# Designing a nanobody against a HicA family toxin

The target is a type II toxin-antitoxin system HicA family toxin.

Target sequence: MGALSNVSIAQFRAVLTMLGLRCVRTKGGHEAWQEEGMFRPVIFQTHVDPVPEFIIRSNIRTLGITREEFIRLLNS

Starting nanobody, numbered sequentially along the chain: QVQLVESGGGLVQAGGSLRLSCAASGFNVEFFNMAWFRRAPGKEREFVAYIKRLSDITEYTDSVKGRFTISRDHAKNTVSLQMNSLRPEDTAVYYCAKGIVSNPTIPNYWGQGTRVTVSA

Backbone model:
Amino acid sequence: MGALSNVSIAQFRAVLTMLGLRCVRTKGGHEAWQEEGMFRPVIFQTHVDPVPEFIIRSNIRTLGITREEFIRLLNS
Amino acid sequence: QVQLVESGGGLVQAGGSLRLSCAASGFNVEFFNMAWFRRAPGKEREFVAYIKRLSDITEYTDSVKGRFTISRDHAKNTVSLQMNSLRPEDTAVYYCAKGIVSNPTIPNYWGQGTRVTVSA
Repeated sequence: MGALSNVSIAQFRAVLTMLGLRCVRTKGGHEAWQEEGMFRPVIFQTHVDPVPEFIIRSNIRTLGITREEFIRLLNS
Repeated sequence: QVQLVESGGGLVQAGGSLRLSCAASGFNVEFFNMAWFRRAPGKEREFVAYIKRLSDITEYTDSVKGRFTISRDHAKNTVSLQMNSLRPEDTAVYYCAKGIVSNPTIPNYWGQGTRVTVSA
């Protein structure tokens, strides 16, 4: 089991908050989170908990962090 | 509210040392690339040093390698630049900067700057 296969929505929001992102839009069961200067927001569904692993992987790419950095933040 | 406040600048003779400090508020300095830039009179702002988020990895512009050391203090939420063996060409206003999470080499917040003057 990978460390990314059981990330709750609450955990994911906590990591985004640590990285300085804020929710900038809520529509249709999705949240969009962004920091000043980011080109593209992080987007995820709020009705799917835990967050699907492929959504976590996609958003790690959007955030520009490594898997290891993300896991370190999860365990913070 | 993100804020960066530099201190520790001043007048120093060549060969001397100064330690600059950058106090951060509104975010945790551990989670972002933090950097020092400088602007010499009549020149564009240039990169000096950075410390990579979530690590002790640092990078320096060639002209300061071996003389300057960037460091982070998690407890005080500060970043410092120890400047040794100072030269007149190090004269500049020094700025602390916070990187964007998705592109950490691009700053999104800057301090007001602290002036360093190195006399011959």

All structures and binding effects described here are inferred by computation, not measured.

## 1. Lys98His + Ser102Trp

In the binder's CDR3, Lys98 forms a salt bridge with target Glu35, while Ser102 touches target Met38 and shares a backbone hydrogen bond with Leu63. What happens when both change?

Result: The variant is less likely to bind, by the model, and has no reliable pose. Mostly neutral histidine may replace lysine poorly, or tryptophan may crowd the loop.

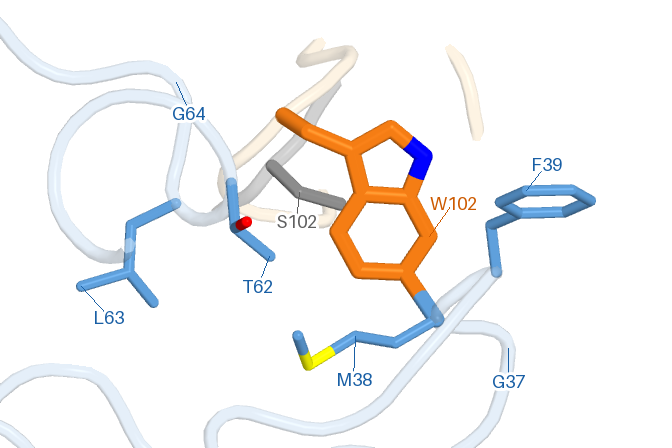
Ser102Trp, with the old side chain gray, the new one orange, and target residues including Met38 and Leu63 blue. The close-ups each come from a single predicted structure, whose polar contacts are dashed; the description keeps to bonds found in a majority of the models.

## 2. Arg53Pro + Leu54Lys

In CDR2, Arg53 pairs with target Glu69, touches Ile65 and hydrogen-bonds to the Gly64 backbone. Binder Leu54 rests on target Glu69 and Arg72. How do proline and lysine compare?

Result: They diminish predicted binding, and the pose is uncertain. Proline cannot form arginine's salt bridge, and target Arg72 may repel lysine.

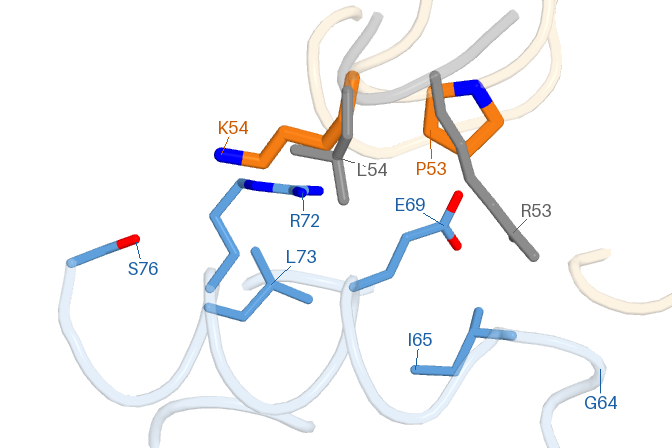
Arg53Pro + Leu54Lys beside target Gly64, Glu69 and Arg72.

## 3. Phe32Trp + Ile100Val

Binder Phe32, in CDR1, touches target Leu19, and binder Ile100 lies against target Gly37. What follows from enlarging one and trimming the other?

Result: The model finds binding less likely and gives no dependable placement. Excess bulk beside Leu19 is one possible cause.

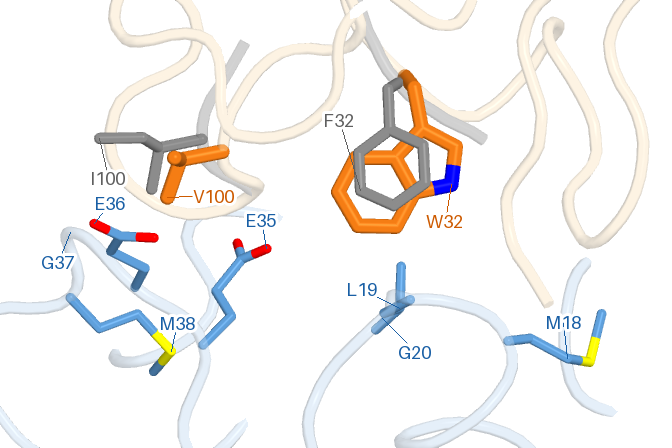
Phe32Trp + Ile100Val near target Leu19 and Gly37.

## 4. Phe31Tyr + Asn108Tyr

Binder Phe31 sits on target Met18 and Leu73, while binder Asn108 hydrogen-bonds to target Glu35 and the Glu36 backbone. What does tyrosine do at both sites?

Result: The pair is predicted to diminish binding, so the starting sequence remains the working design. No clear pose emerges, but tyrosine may be too large to reproduce asparagine's bonds.

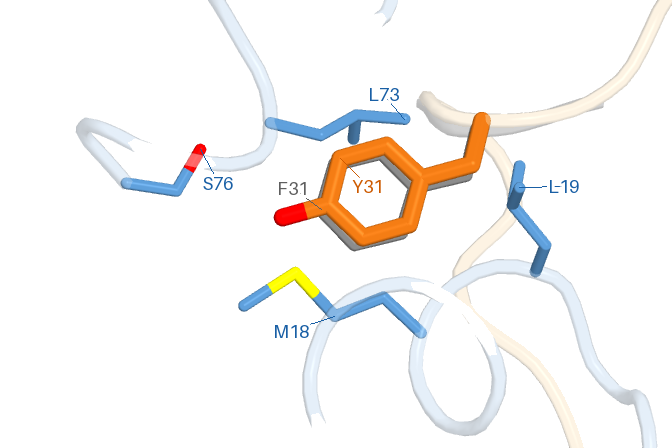
Phe31Tyr beside target Met18, Leu73 and Ser76.

## 5. Phe32Ile + Ser102Asp

Binder Phe32 contacts target Leu19, and binder Ser102 contacts target Met38 and Leu63. How do a branched side chain and an acidic one fare?

Result: They are predicted to boost binding greatly, and this becomes the working design. Ile32 still touches Leu19. Asp102 stays on Met38 and hydrogen-bonds to the backbone of target Phe39 instead of Leu63. Binder Lys52 gains a salt bridge with target Glu69, and binder Val101 reaches target Leu21 and Leu63. Carboxylates readily accept backbone hydrogen bonds, which may anchor the loop, though either mutation could be responsible.

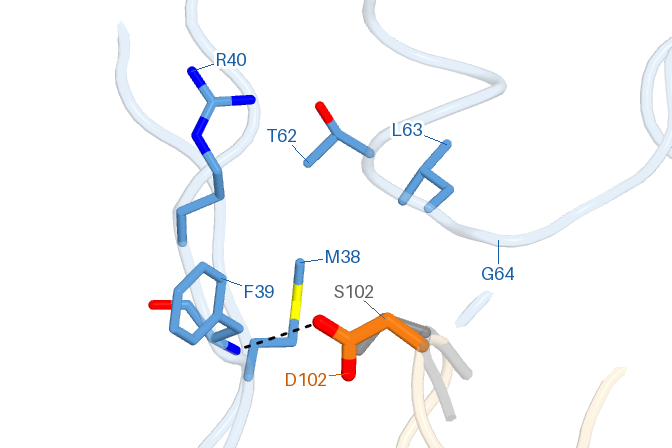
Ser102Asp with target Met38, Phe39 and Leu63.

## 6. Ile32Thr + Leu54Val

Binder Ile32 touches target Leu19. Binder Leu54 covers target Glu69, Arg72 and Leu73, its backbone hydrogen-bonding to Arg72. What if both shrink?

Result: Binding becomes less likely, by the model. Thr32 lets go of Leu19, and Val54 keeps its neighbors but loses the hydrogen bond. These losses seem to outweigh new contacts from binder Ser55 to target Glu69 and binder Val101 to target Glu35.

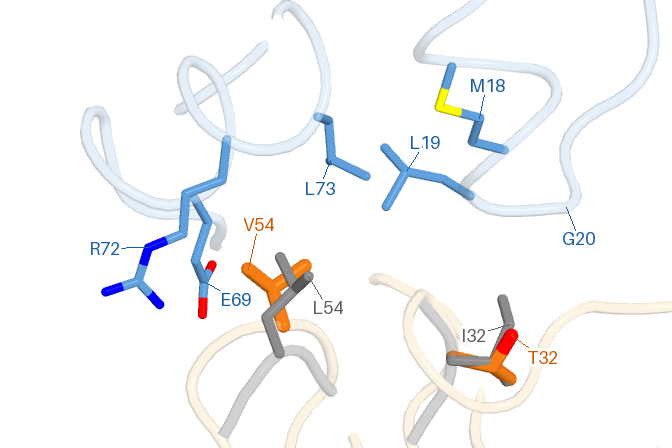
Ile32Thr + Leu54Val near target Leu19, Glu69 and Arg72.

## 7. Lys98Tyr + Asn108Tyr

Binder Lys98 and Asn108 both make polar contacts with target Glu35. What is the effect of two tyrosines?

Result: Predicted binding diminishes sharply, with no trustworthy pose. Removing both the charge and the compact amide probably leaves Glu35 poorly partnered.

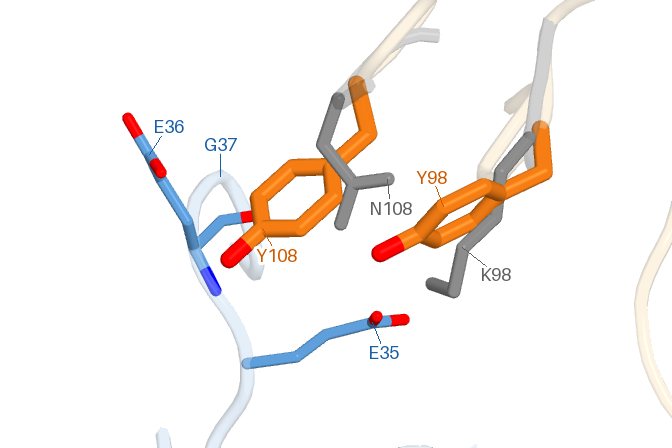
Lys98Tyr + Asn108Tyr laid onto the earlier design's pose, beside target Glu35 and Glu36.

## 8. Val101Phe + Asp102Trp

Binder Val101 nestles among target Leu19, Leu21, Met38 and Leu63, and binder Asp102 bonds to target Phe39. How does this region respond to aromatic rings?

Result: The variant is far less likely to bind, by the model. Phe101 keeps valine's contacts, but Trp102 lies on target Gly37 and Met38 without the Phe39 bond. Although binder Glu30 pairs with target Arg72, CDR2 loses its salt bridges to Glu69, suggesting that the bulk shifts the nanobody.

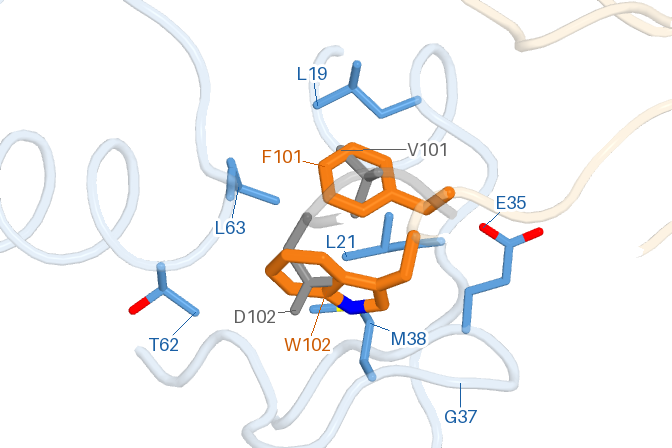
Val101Phe + Asp102Trp among target Leu19, Met38 and Leu63.

## 9. Lys52Arg + Gly99Leu

Binder Lys52 pairs with target Glu69, while binder Gly99 only grazes target Glu35. What do arginine and leucine change?

Result: They boost predicted binding and join the working design. Arg52 retains the salt bridge, and Leu99 remains marginal. Binder Val101 now touches target Glu35, and binder Tyr109 meets target Glu36. Arginine's broader charged group may suit Glu69, or replacing glycine may stiffen CDR3.

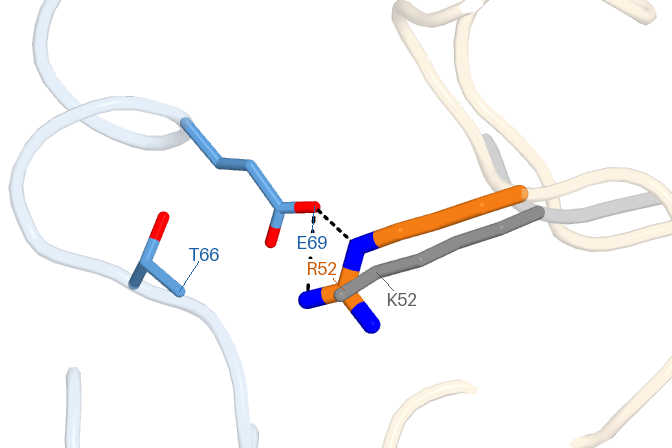
Lys52Arg beside target Thr66 and Glu69.

## 10. Phe31Val + Val101Phe

Binder Phe31 contacts target Met18, Leu73 and Ser76, and binder Val101 occupies the patch around target Leu19. What if they swap side chains?

Result: The swap is predicted to diminish binding greatly, and the pose is unresolved. Valine may underfill the first site while phenylalanine overfills the second.

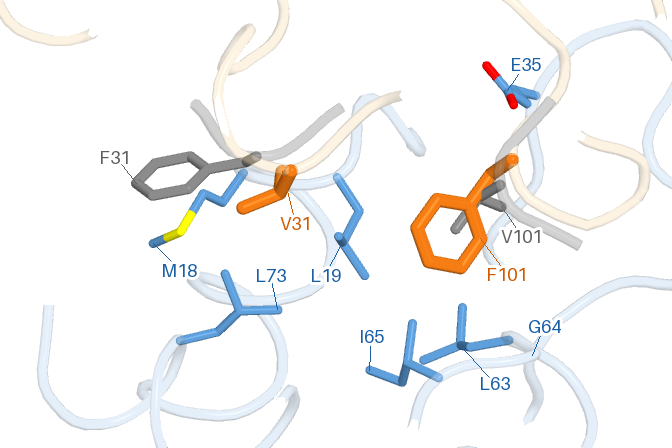
Phe31Val + Val101Phe near target Met18, Leu19, Leu63 and Leu73.

## 11. Gly26Leu + Ile57Asp

Binder Gly26 brushes target Arg22, and binder Ile57 has no lasting target contact. What comes of mutating them?

Result: This variant is more likely to bind, by the model, and becomes the working design. Neither new residue holds on to the target, and binder Tyr109 leaves target Glu36, so the contacts do not explain the gain.

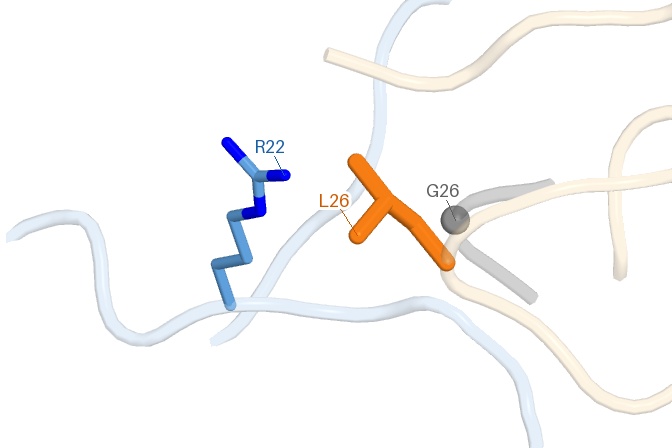
Gly26Leu near target Arg22.

## 12. Ile100Ala + Asp102Ser

Binder Ile100 lies on target Gly37 and Met38. Binder Asp102 touches target Met38 and Leu63 and bonds to Phe39. How do shorter side chains perform?

Result: The model makes binding much less likely. Both new residues merely skim the target, and binder Val101 loses Met38, although binder Phe27 reaches target Gly20. The shortened side chains probably loosen CDR3's grip.

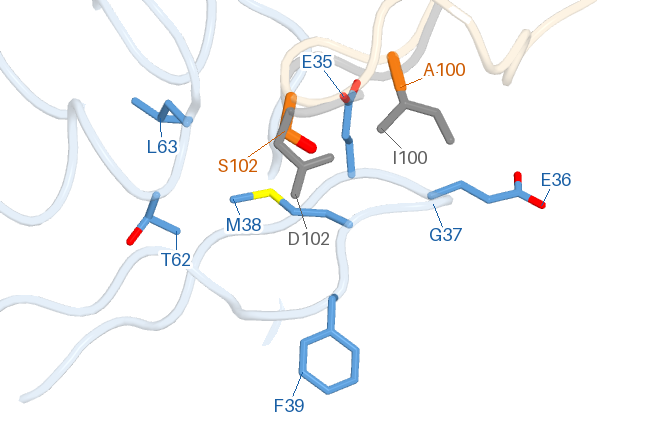
Ile100Ala + Asp102Ser with target Gly37, Met38 and Phe39.

## 13. Phe31Leu + Val101Phe

Binder Phe31 spans target Met18, Leu73 and Ser76, and binder Val101 sits between target Leu19 and Met38. What about leucine and phenylalanine here?

Result: Modelled binding diminishes steeply. Leu31 keeps only Met18, and Phe101 has no stable contact. Binder Arg52 and Arg53 find new hydrogen bonds to the target backbone, but Arg53 loses Glu69. A size mismatch may have displaced the binder.

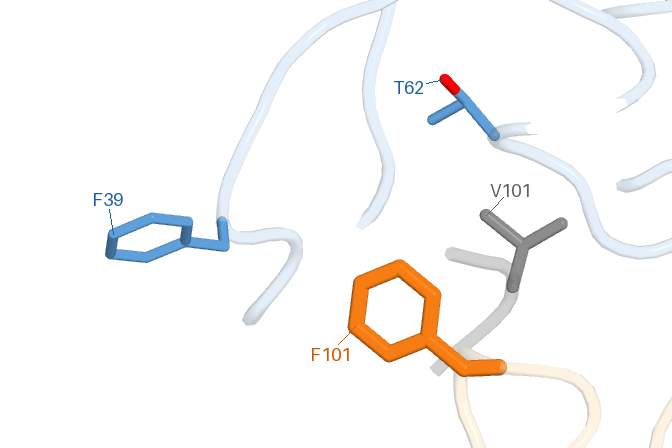
Val101Phe near target Phe39 and Thr62, with the old binder laid onto the new pose.

## 14. Phe31Tyr + Asp102Ile

Binder Phe31 borders target Ser76, and binder Asp102 bonds to the target's Phe39 backbone. What if the first gains a hydroxyl and the second turns hydrophobic?

Result: The variant is far less likely to bind, by the model. Tyr31 hydrogen-bonds to Ser76, while Ile102 touches target Met38 and Leu63 but lacks the Phe39 bond. That loss is a plausible cause, though tyrosine may contribute.

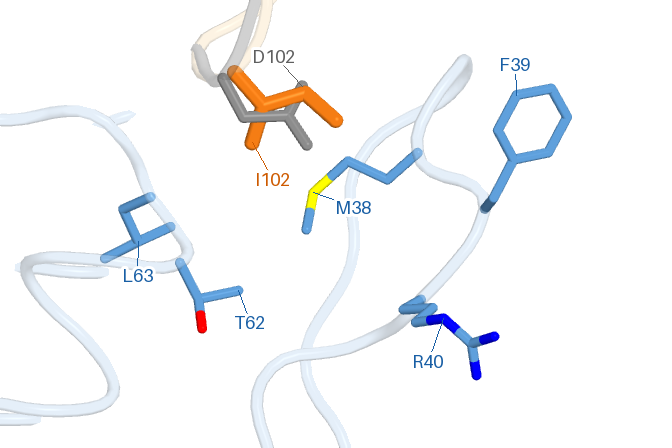
Asp102Ile beside target Met38, Phe39 and Leu63.

## 15. Ile32Tyr + Val101Met

Binder Ile32 and Val101 both press against target Leu19. How do longer side chains compare?

Result: They are predicted to diminish binding strongly, and no settled pose appears. Space around Leu19 may be limited.

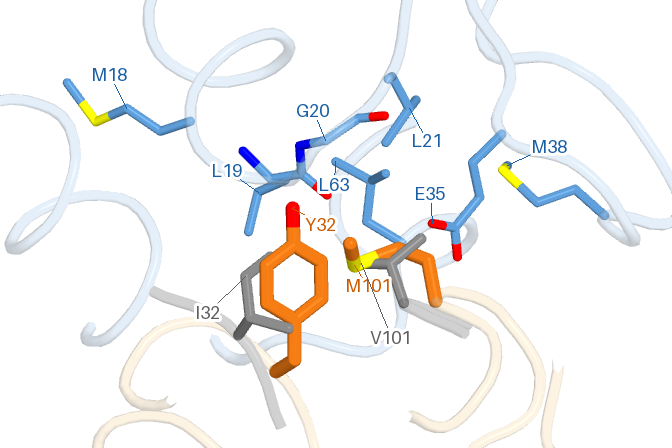
Ile32Tyr + Val101Met around target Leu19, Leu21 and Met38.

## 16. Leu26Gly + Arg52Lys

Binder Leu26 has no persistent target contact, and binder Arg52 pairs with target Glu69. What does restoring their starting residues do?

Result: Predicted binding diminishes, so the working design stands. Gly26 makes no regular contact and Lys52 keeps the salt bridge, but binder Arg53 no longer packs against Glu69. At least one of Leu26 and Arg52 therefore appears useful.

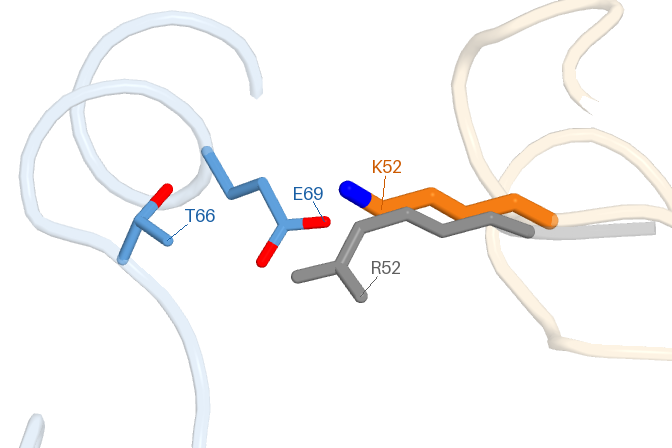
Arg52Lys beside target Thr66 and Glu69.

## What this target wants from a binder

The best design is variant 11, carrying Gly26Leu + Phe32Ile + Lys52Arg + Ile57Asp + Gly99Leu + Ser102Asp. By the model, it is far more likely to bind than the starting nanobody.

Final sequence: QVQLVESGGGLVQAGGSLRLSCAASLFNVEFINMAWFRRAPGKEREFVAYIRRLSDDTEYTDSVKGRFTISRDHAKNTVSLQMNSLRPEDTAVYYCAKLIVDNPTIPNYWGQGTRVTVSA

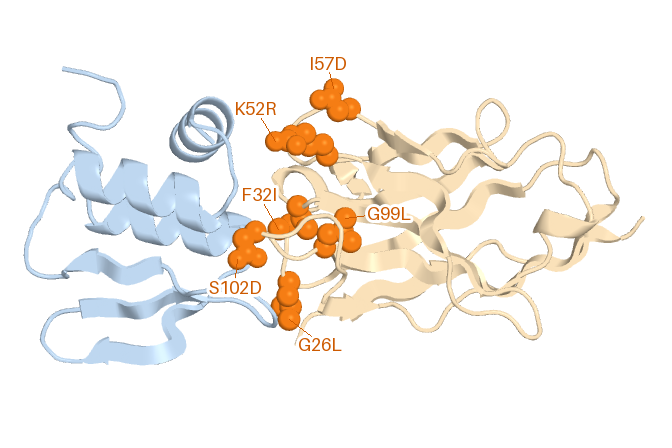
The whole final complex, with the target pale blue, the binder pale orange and side chains that differ from the start as orange spheres.

Because mutations came in pairs, preferences at single positions are inferences. The predictions favor hydrophobic binder residues of matched size: Phe31 on target Met18 and Leu73, Ile32 on Leu19, Leu54 along Arg72 and Leu73, Ile100 on Gly37 and Met38, and compact Val101 among Leu19, Leu21, Met38 and Leu63.

They also favor polar partners around this core: positive Arg52 and Arg53 for target Glu69, Lys98 and Asn108 for target Glu35, and Asp102 for the target's Phe39 backbone. They argue against bulkier side chains at binder positions 32 and 101, trimming the hydrophobic contacts, and giving up these salt bridges and hydrogen bonds.